# Editing a minibinder against a CoA pyrophosphatase

A surface that mixes exposed aromatic rings, glycine-rich backbone and positive charges poses a demanding chemical problem. A partner must cover the greasy parts without crowding them or burying polar groups unpaired. Here that surface belongs to a CoA pyrophosphatase from Hoyosellaceae, and the partner is a 65-residue helical minibinder.

Target sequence: MTLSVDRALETIARHRPEPVDAPGMQAATALIVTREQDPRALFIRRAQRDGDRWSGHAALPGGKVSPADADRIATARREAHEETGVTGLATIGALDDIKGWFRTGVVTPVVFTIPEPPPLILEPSEVADADWIPLEMLADRAARTRHPYPRLGPWKAWTVPFGETGEPLIIWGLTYRILRRFLDLCR

Starting binder: DEELYEFLFQVGAYAEDAEELYEFYKNFERYVKEEGSEELRELLREFRDEFREEFPEFFREHFDR

Predicted starting complex, target first:
């Protein structure tokens, strides 16, 4: 399957996302895609914290809306910079809001591009590791796995080598759904 | 608790339809039975109540009243 990131970006640029007004955490994520011949996207591994069920989880850069943010694009840009030091992002647009079940919240996936991976400066209290994953790797059936996260699985997931160590990253849950939607647009 | 709330936010509360939400419920129910926590049992009851409210026909079909 040949991916067309340009097709996805054109679709997203024209898209007028339907806002979701739902209770809970209000957040935005930054789906940052390079304009390379083999496009990559930035992922992070969440920092380890005692008693935290999220330790080591795959995520996109992002976080909660702050009162000072002008909009969800500003939230995504600010969080990406705070967590990874990334700058130079060109805004394309956003995907539709994703509503969490049980009034847990709403996430706005904001899409950015950048010509090529810049140097990163990670915020160690939030981010354990970060790397650029080729989108073609996620589209490969070999990446498909089932995640048995703490006896709650299995979940649809991707598992890929990640970071300098190559320690596998398991992409599931919210992050999986965002990337699955983006990849569908690429096809 | 905020940590538990974020857990639900991340784990799979983004099911696209009732079928996926039901698979999550079955997994969560099994987890709750294994852990035995009263806090988790309360969350499972809240899950079930909200599932019934959002998908009442699916709920009746699968949960047997």
């Amino acid at each position: 399957m040949t991916l067309s990131v340009d097709r996805a970006l054109e679709t997203i640029a024209r898209h007028r996302p339907e806002p979701v007004d739902a209770p809970g955490m209000q957040a935005a994520t930054a789906l940052i895609v390079t304009r390379e011949q083999d496009p990559r996207a930035l992922f992070i591994r969440r920092a380890q914290r005692d008693g935290d069920r999220w330790s080591g989880h795959a995520a996109l850069p992002g976080g909660k809306v702050s009162p000072a943010d002008a909009d969800r694009i500003a939230t995504a840009r600010r969080e990406a910079h705070e967590e990874t030091g990334v700058t130079g992002l060109a805004t394309i647009g956003a995907l539709d809001d994703i509503k969490g079940w049980f009034r847990t919240g709403v996430v706005t996936p904001v899409v950015f591009t950048i010509p090529e991976p810049p140097p990163l400066i990670l915020e160690p209290s939030e981010v354990a590791d970060a790397d650029w994953i080729p989108l073609e790797m996620l589209a490969d059936r070999a990446a498909r796995t089932r995640h048995p996260y703490p006896r709650l699985g299995p979940w649809k997931a991707w598992t890929v080598p990640f970071g300098e160590t190559g320690e596998p990253l398991i992409i599931w849950g919210l992050t999986y759904r965002i990337l699955r939607r983006f990849l569908d647009l690429c096809r | 608790d905020e940590e538990l709330y974020e857990f639900l936010f991340q784990v799979g509360a983004y099911a696209e339809d009732a079928e996926e939400l039901y698979e999550f419920y079955k997994n969560f129910e099994r987890y709750v039975k294994e852990e035995g926590s009263e806090e988790l049992r309360e969350l499972l009851r809240e899950f079930r109540d909200e599932f019934r409210e959002e998908f009442p026909e699916f709920f009746r079909e699968h949960f047997d009243r």

All structures, and all verdicts on whether binding rises, falls or holds, are computed rather than measured. Each mutant is compared with the reference, the best design so far. Target residues are labelled as such; the others are the binder's.

## Y14Q

With Y14Q, the binder is predicted to outperform the reference. Tyr14, on helix 1, offers only a backbone hydrogen bond to target Arg177. Gln14 instead hydrogen-bonds to the backbone of target Lys156 and Gly173 and rests against target Trp155 and Tyr176. Its slim amide probably reaches polar groups that a ring cannot. This mutant becomes the reference.

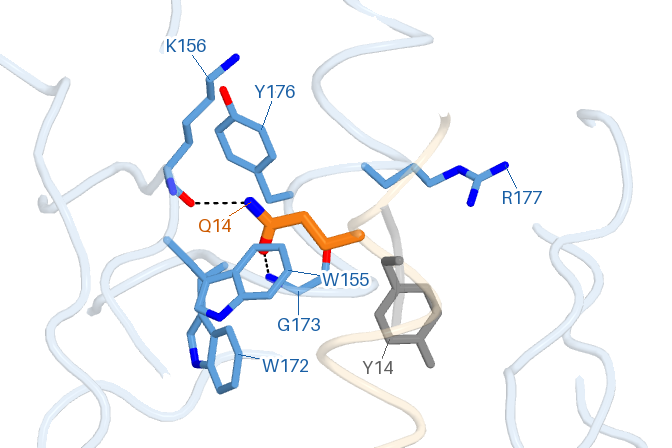
Y14Q near target Lys156 and Gly173, with the old binder laid onto the new pose, the old side chain gray, the new one orange and target residues blue. In every panel, a dashed line is a polar contact in that particular model; the text follows the consensus of the predictions, so the two can differ.

## Q14R and F47Y

For Q14R with F47Y, the predicted standing is far below the reference. No reliable pose emerges. Arginine removes the amide and brings positive charge near target Lys156 and Arg177, while tyrosine adds a hydroxyl where helix 3 meets target Trp101 and Phe102. Either could be responsible, and neither is kept.

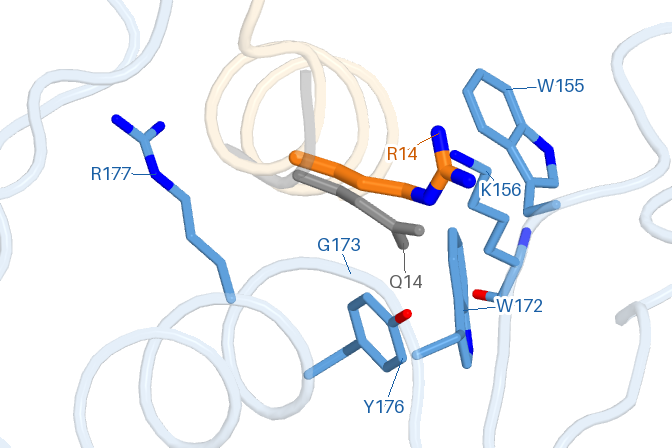
Q14R with target Trp155, Lys156, Gly173 and Arg177.

## A13E

The predicted call on A13E is reduced binding. Ala13, on helix 1, touches target Leu174, and its backbone bonds to target Arg177. The mutant cannot be placed with confidence, but a carboxylate plausibly suits this greasy spot poorly. The reference stands.

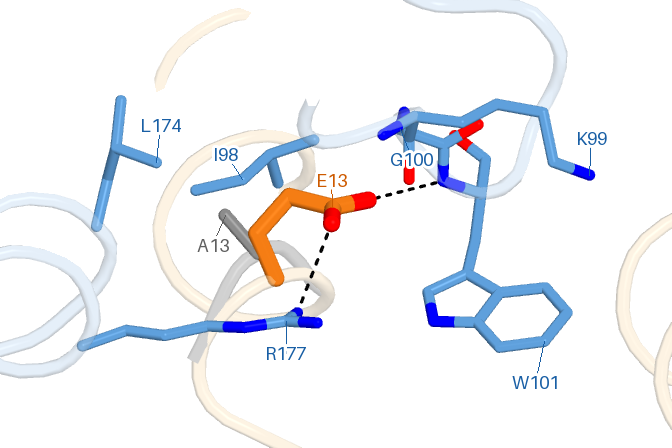
A13E with target Ile98, Leu174 and Arg177.

## F9L, F28I and F51Y

The variant with F9L, F28I and F51Y is expected to engage the target less strongly than the reference. Beforehand, Phe9 lies along target Gly100, Thr104, Gly105 and Val107, Phe28 on helix 2 meets target Phe102 and Leu152, and Phe51 grazes target Trp101. The new pose is uncertain, so lost ring packing is only a possible cause. All three edits are dropped.

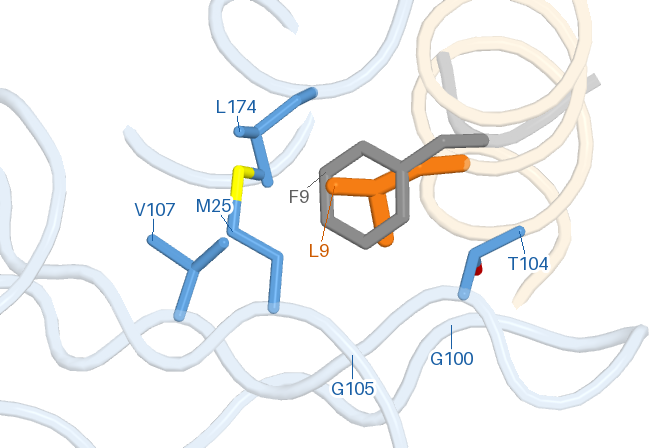
F9L with target Gly100, Thr104, Gly105 and Val107.

## A13F and K33E

Compared with the reference, the binder carrying A13F and K33E shows a predicted gain in affinity. Phe13 keeps alanine's contacts and extends across target Ile98, Lys99, Gly100, Thr104, Gly105 and Val107, apparently filling a hydrophobic hollow. Position 33 makes no lasting contact in either form, so the ring is the likelier cause, though it is not tested alone. Both edits carry forward.

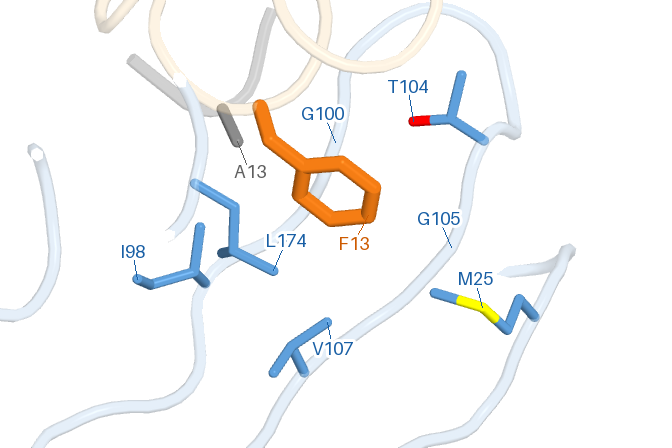
A13F with target Ile98, Gly100, Val107 and Leu174.

## A15I

If A15I goes ahead, the reference is expected to be surpassed. In the loop after helix 1, Ala15 touches target Trp155 and bonds through its backbone to target Arg177. Isoleucine preserves both contacts and also reaches target Trp101, suggesting that its branched side chain bridges the two rings. The edit is kept.

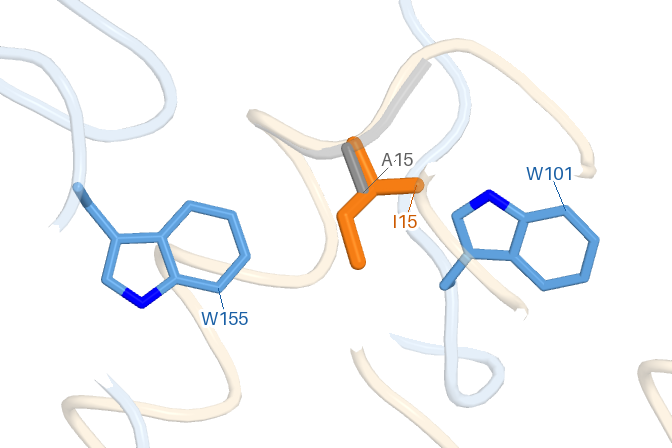
A15I with target Trp101 and Trp155.

## Y5E and F51V

Y5E with F51V ranks above the reference in predicted binding. Neither Tyr5 nor Glu5 holds a steady target contact. On helix 3, Val51 settles against target Trp101, which Phe51 does not consistently reach. Phe47 also gains that ring, and Leu43 gains target Phe102. A smaller residue may let the helix sit closer, though the two edits share the credit. Both join the reference.

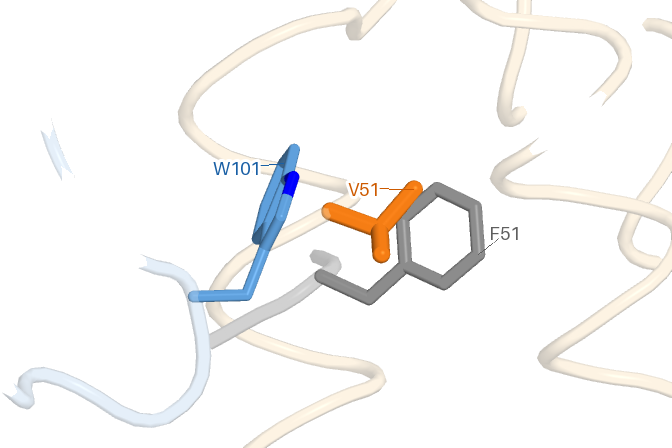
F51V with target Trp101.

## F47L

The prediction for F47L is essentially unchanged binding. Leucine touches target Trp101 and Phe102 just as phenylalanine does, so hydrophobic bulk seems sufficient here. The reference retains Phe47.

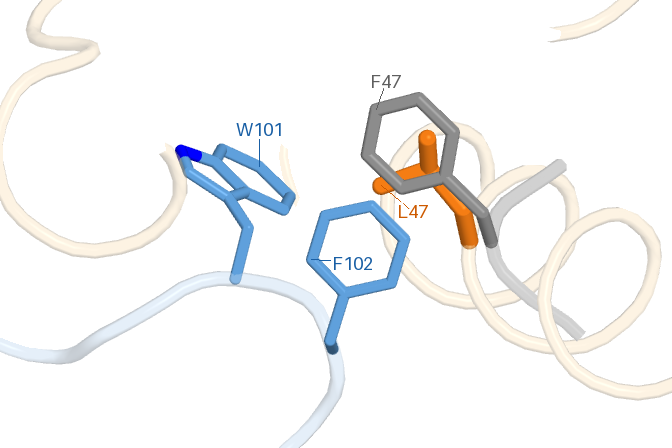
F47L with target Trp101 and Phe102.

## E2D and F7I

The E2D and F7I variant is modelled as binding far less strongly than the reference. Position 2 has no stable contact before or after. Phe7, on helix 1, nestles among target Tyr149, Leu152, Trp155 and Trp172, whereas Ile7 trades them all for target Trp54 and Pro150. Leaving that largely aromatic cluster probably explains the loss. Both edits are discarded.

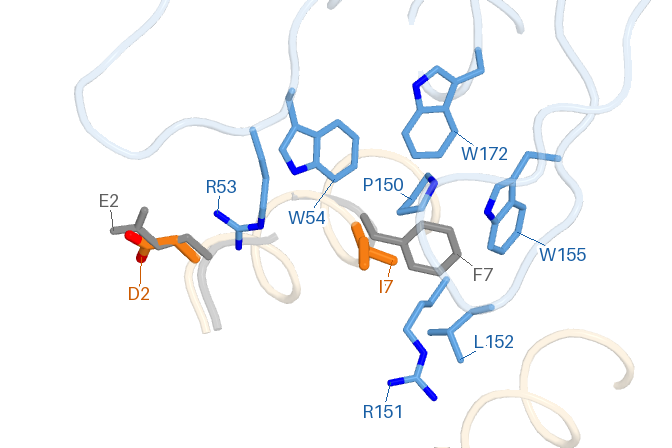
F7I and E2D, with target Trp54, Pro150, Trp155 and Trp172.

## G12T

Against the reference, G12T brings a large predicted loss of affinity. Gly12, on helix 1, makes a backbone-to-backbone hydrogen bond with target Trp101. Threonine retains it, touches target Gly100, Trp101 and Phe102, and bonds to target Thr104. However, Leu8 and Leu43 lose target Phe102. The added contacts may reflect crowding where the backbones approach closely. Glycine stays.

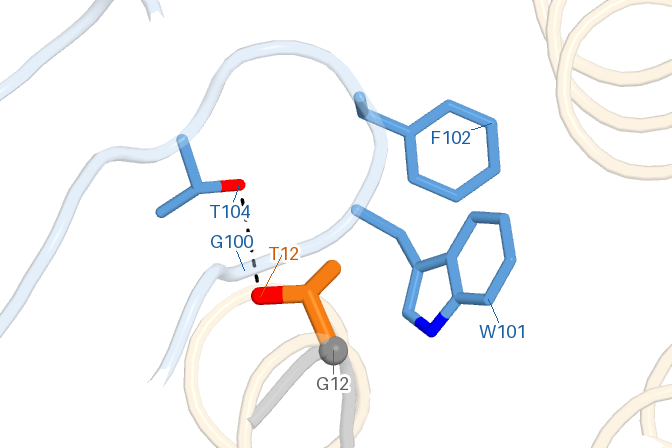
G12T with target Gly100, Trp101, Phe102 and Thr104.

## L21A, N27R and E46M

With L21A, N27R and E46M, the mutant is predicted to outdo the reference. On helix 2, Ala21 still touches target Trp101, as leucine does. Asn27 only brushes target Arg151 and Leu152, but the longer Arg27 hydrogen-bonds to the backbone of target Leu152, Gly153 and Pro154. On helix 3, Met46 lies against target Phe102 and Arg103, where glutamate has no steady partner. Both the new bonds and the new packing may contribute. All three edits carry forward.

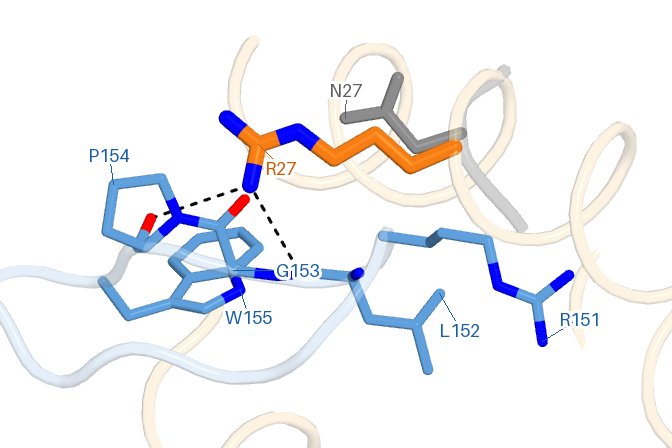
N27R with target Leu152, Gly153 and Pro154.

## F13W and F28H

The computed standing of F13W with F28H is far below the reference. Trp13 keeps phenylalanine's contacts and adds target Val106, but neighbouring Phe9 loses target Met25, and Gln10 loses its bond to the backbone of target Leu174. His28 bonds to the backbone of target Leu152 but gives up target Phe102. An overfilled hollow, lost ring packing or both could be at fault. The reference is unchanged.

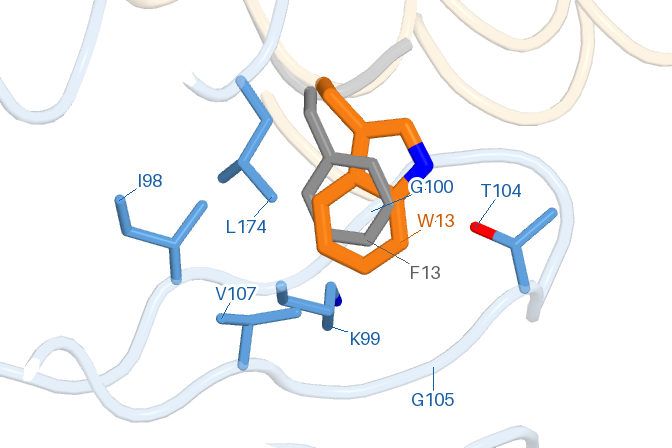
F13W with target Ile98, Gly100, Val107 and Leu174.

## E3A, F13A and M46E

The predicted call on E3A, F13A and M46E together is sharply reduced binding. Ala3 gives up target Tyr149 and only skims target Trp54. Ala13 keeps just target Leu174 and its backbone bond to target Arg177, while Glu46 loses methionine's packing. Phe7 also slips from its aromatic partners. The result fits a need to fill the hollow at position 13, without isolating it. None is kept.

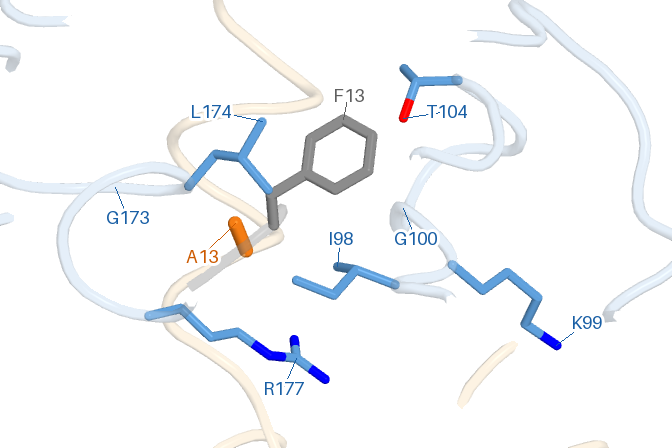
F13A with target Ile98, Gly100, Leu174 and Arg177.

## G12T

On the updated reference, the G12T variant is expected to engage the target much less strongly. The backbone bond to target Trp101 survives, and threonine presses on target Gly100 and Thr104. Meanwhile Gln10, Phe13 and Gln14 lose contacts with target Leu174, Met25 and Tyr176, respectively. Two losses with this edit alone suggest there is little room here. Gly12 remains.

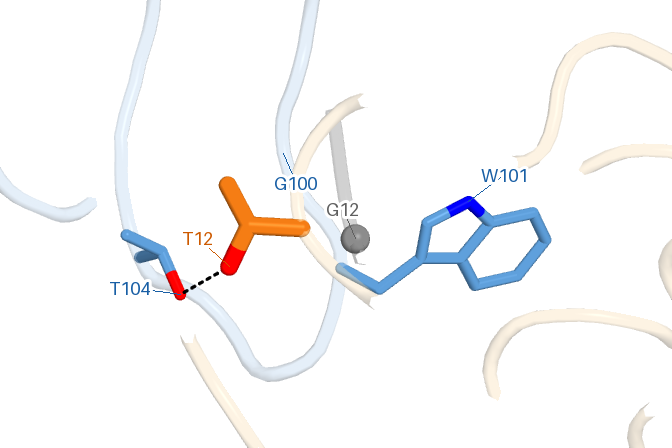
G12T with target Gly100, Trp101 and Thr104.

## L8W and F55V

Relative to the reference, L8W with F55V shows a large drop in predicted affinity. Trp8 adds target Leu152 to leucine's contact with target Phe102, but Phe7, Phe9 and Phe13 each lose a partner, as though helix 1 were displaced. Val55, in the loop after helix 3, loses phenylalanine's hold on target Trp101. Either may matter, and both are dropped.

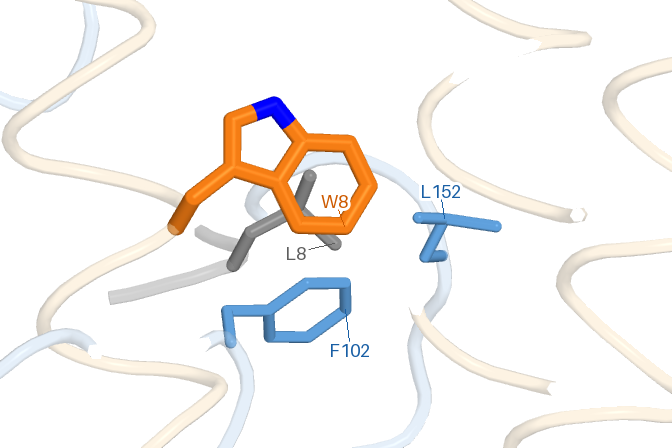
L8W with target Phe102 and Leu152.

## What this target wants

The best design carries Y5E, A13F, Y14Q, A15I, L21A, N27R, K33E, E46M and F51V. Its predicted binding is far better than the starting binder's, and its interface is modelled with confidence.

Final binder: DEELEEFLFQVGFQIEDAEEAYEFYKRFERYVEEEGSEELRELLRMFRDEVREEFPEFFREHFDR

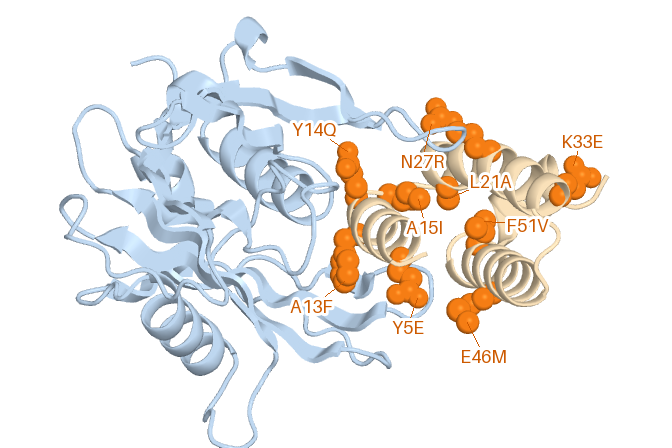
The final complex, with the target pale blue, the binder pale orange and side chains that differ from the start as orange spheres.

The predictions favor an interface centred on helix 1: phenylalanine at 7 for the aromatic cluster, glycine at 12 for close backbone approach, phenylalanine at 13 for the hollow and glutamine at 14 for backbone hydrogen bonds. Isoleucine suits the adjoining position 15, between the target's tryptophans.

Around target Trp101 and Phe102, they favor hydrophobic cover from positions 8, 28, 46, 51 and 55, with phenylalanine or leucine at 47. Arg27 supplies further bonds to the target's backbone. Much of this evidence comes from combined edits and is less certain.

The predictions disfavor threonine at 12 and glutamate at 13. More tentatively, they disfavor tryptophan at 8 or 13, arginine at 14 and replacing the ring at 7. Extra contacts at one position are a poor bargain when the neighbours lose theirs.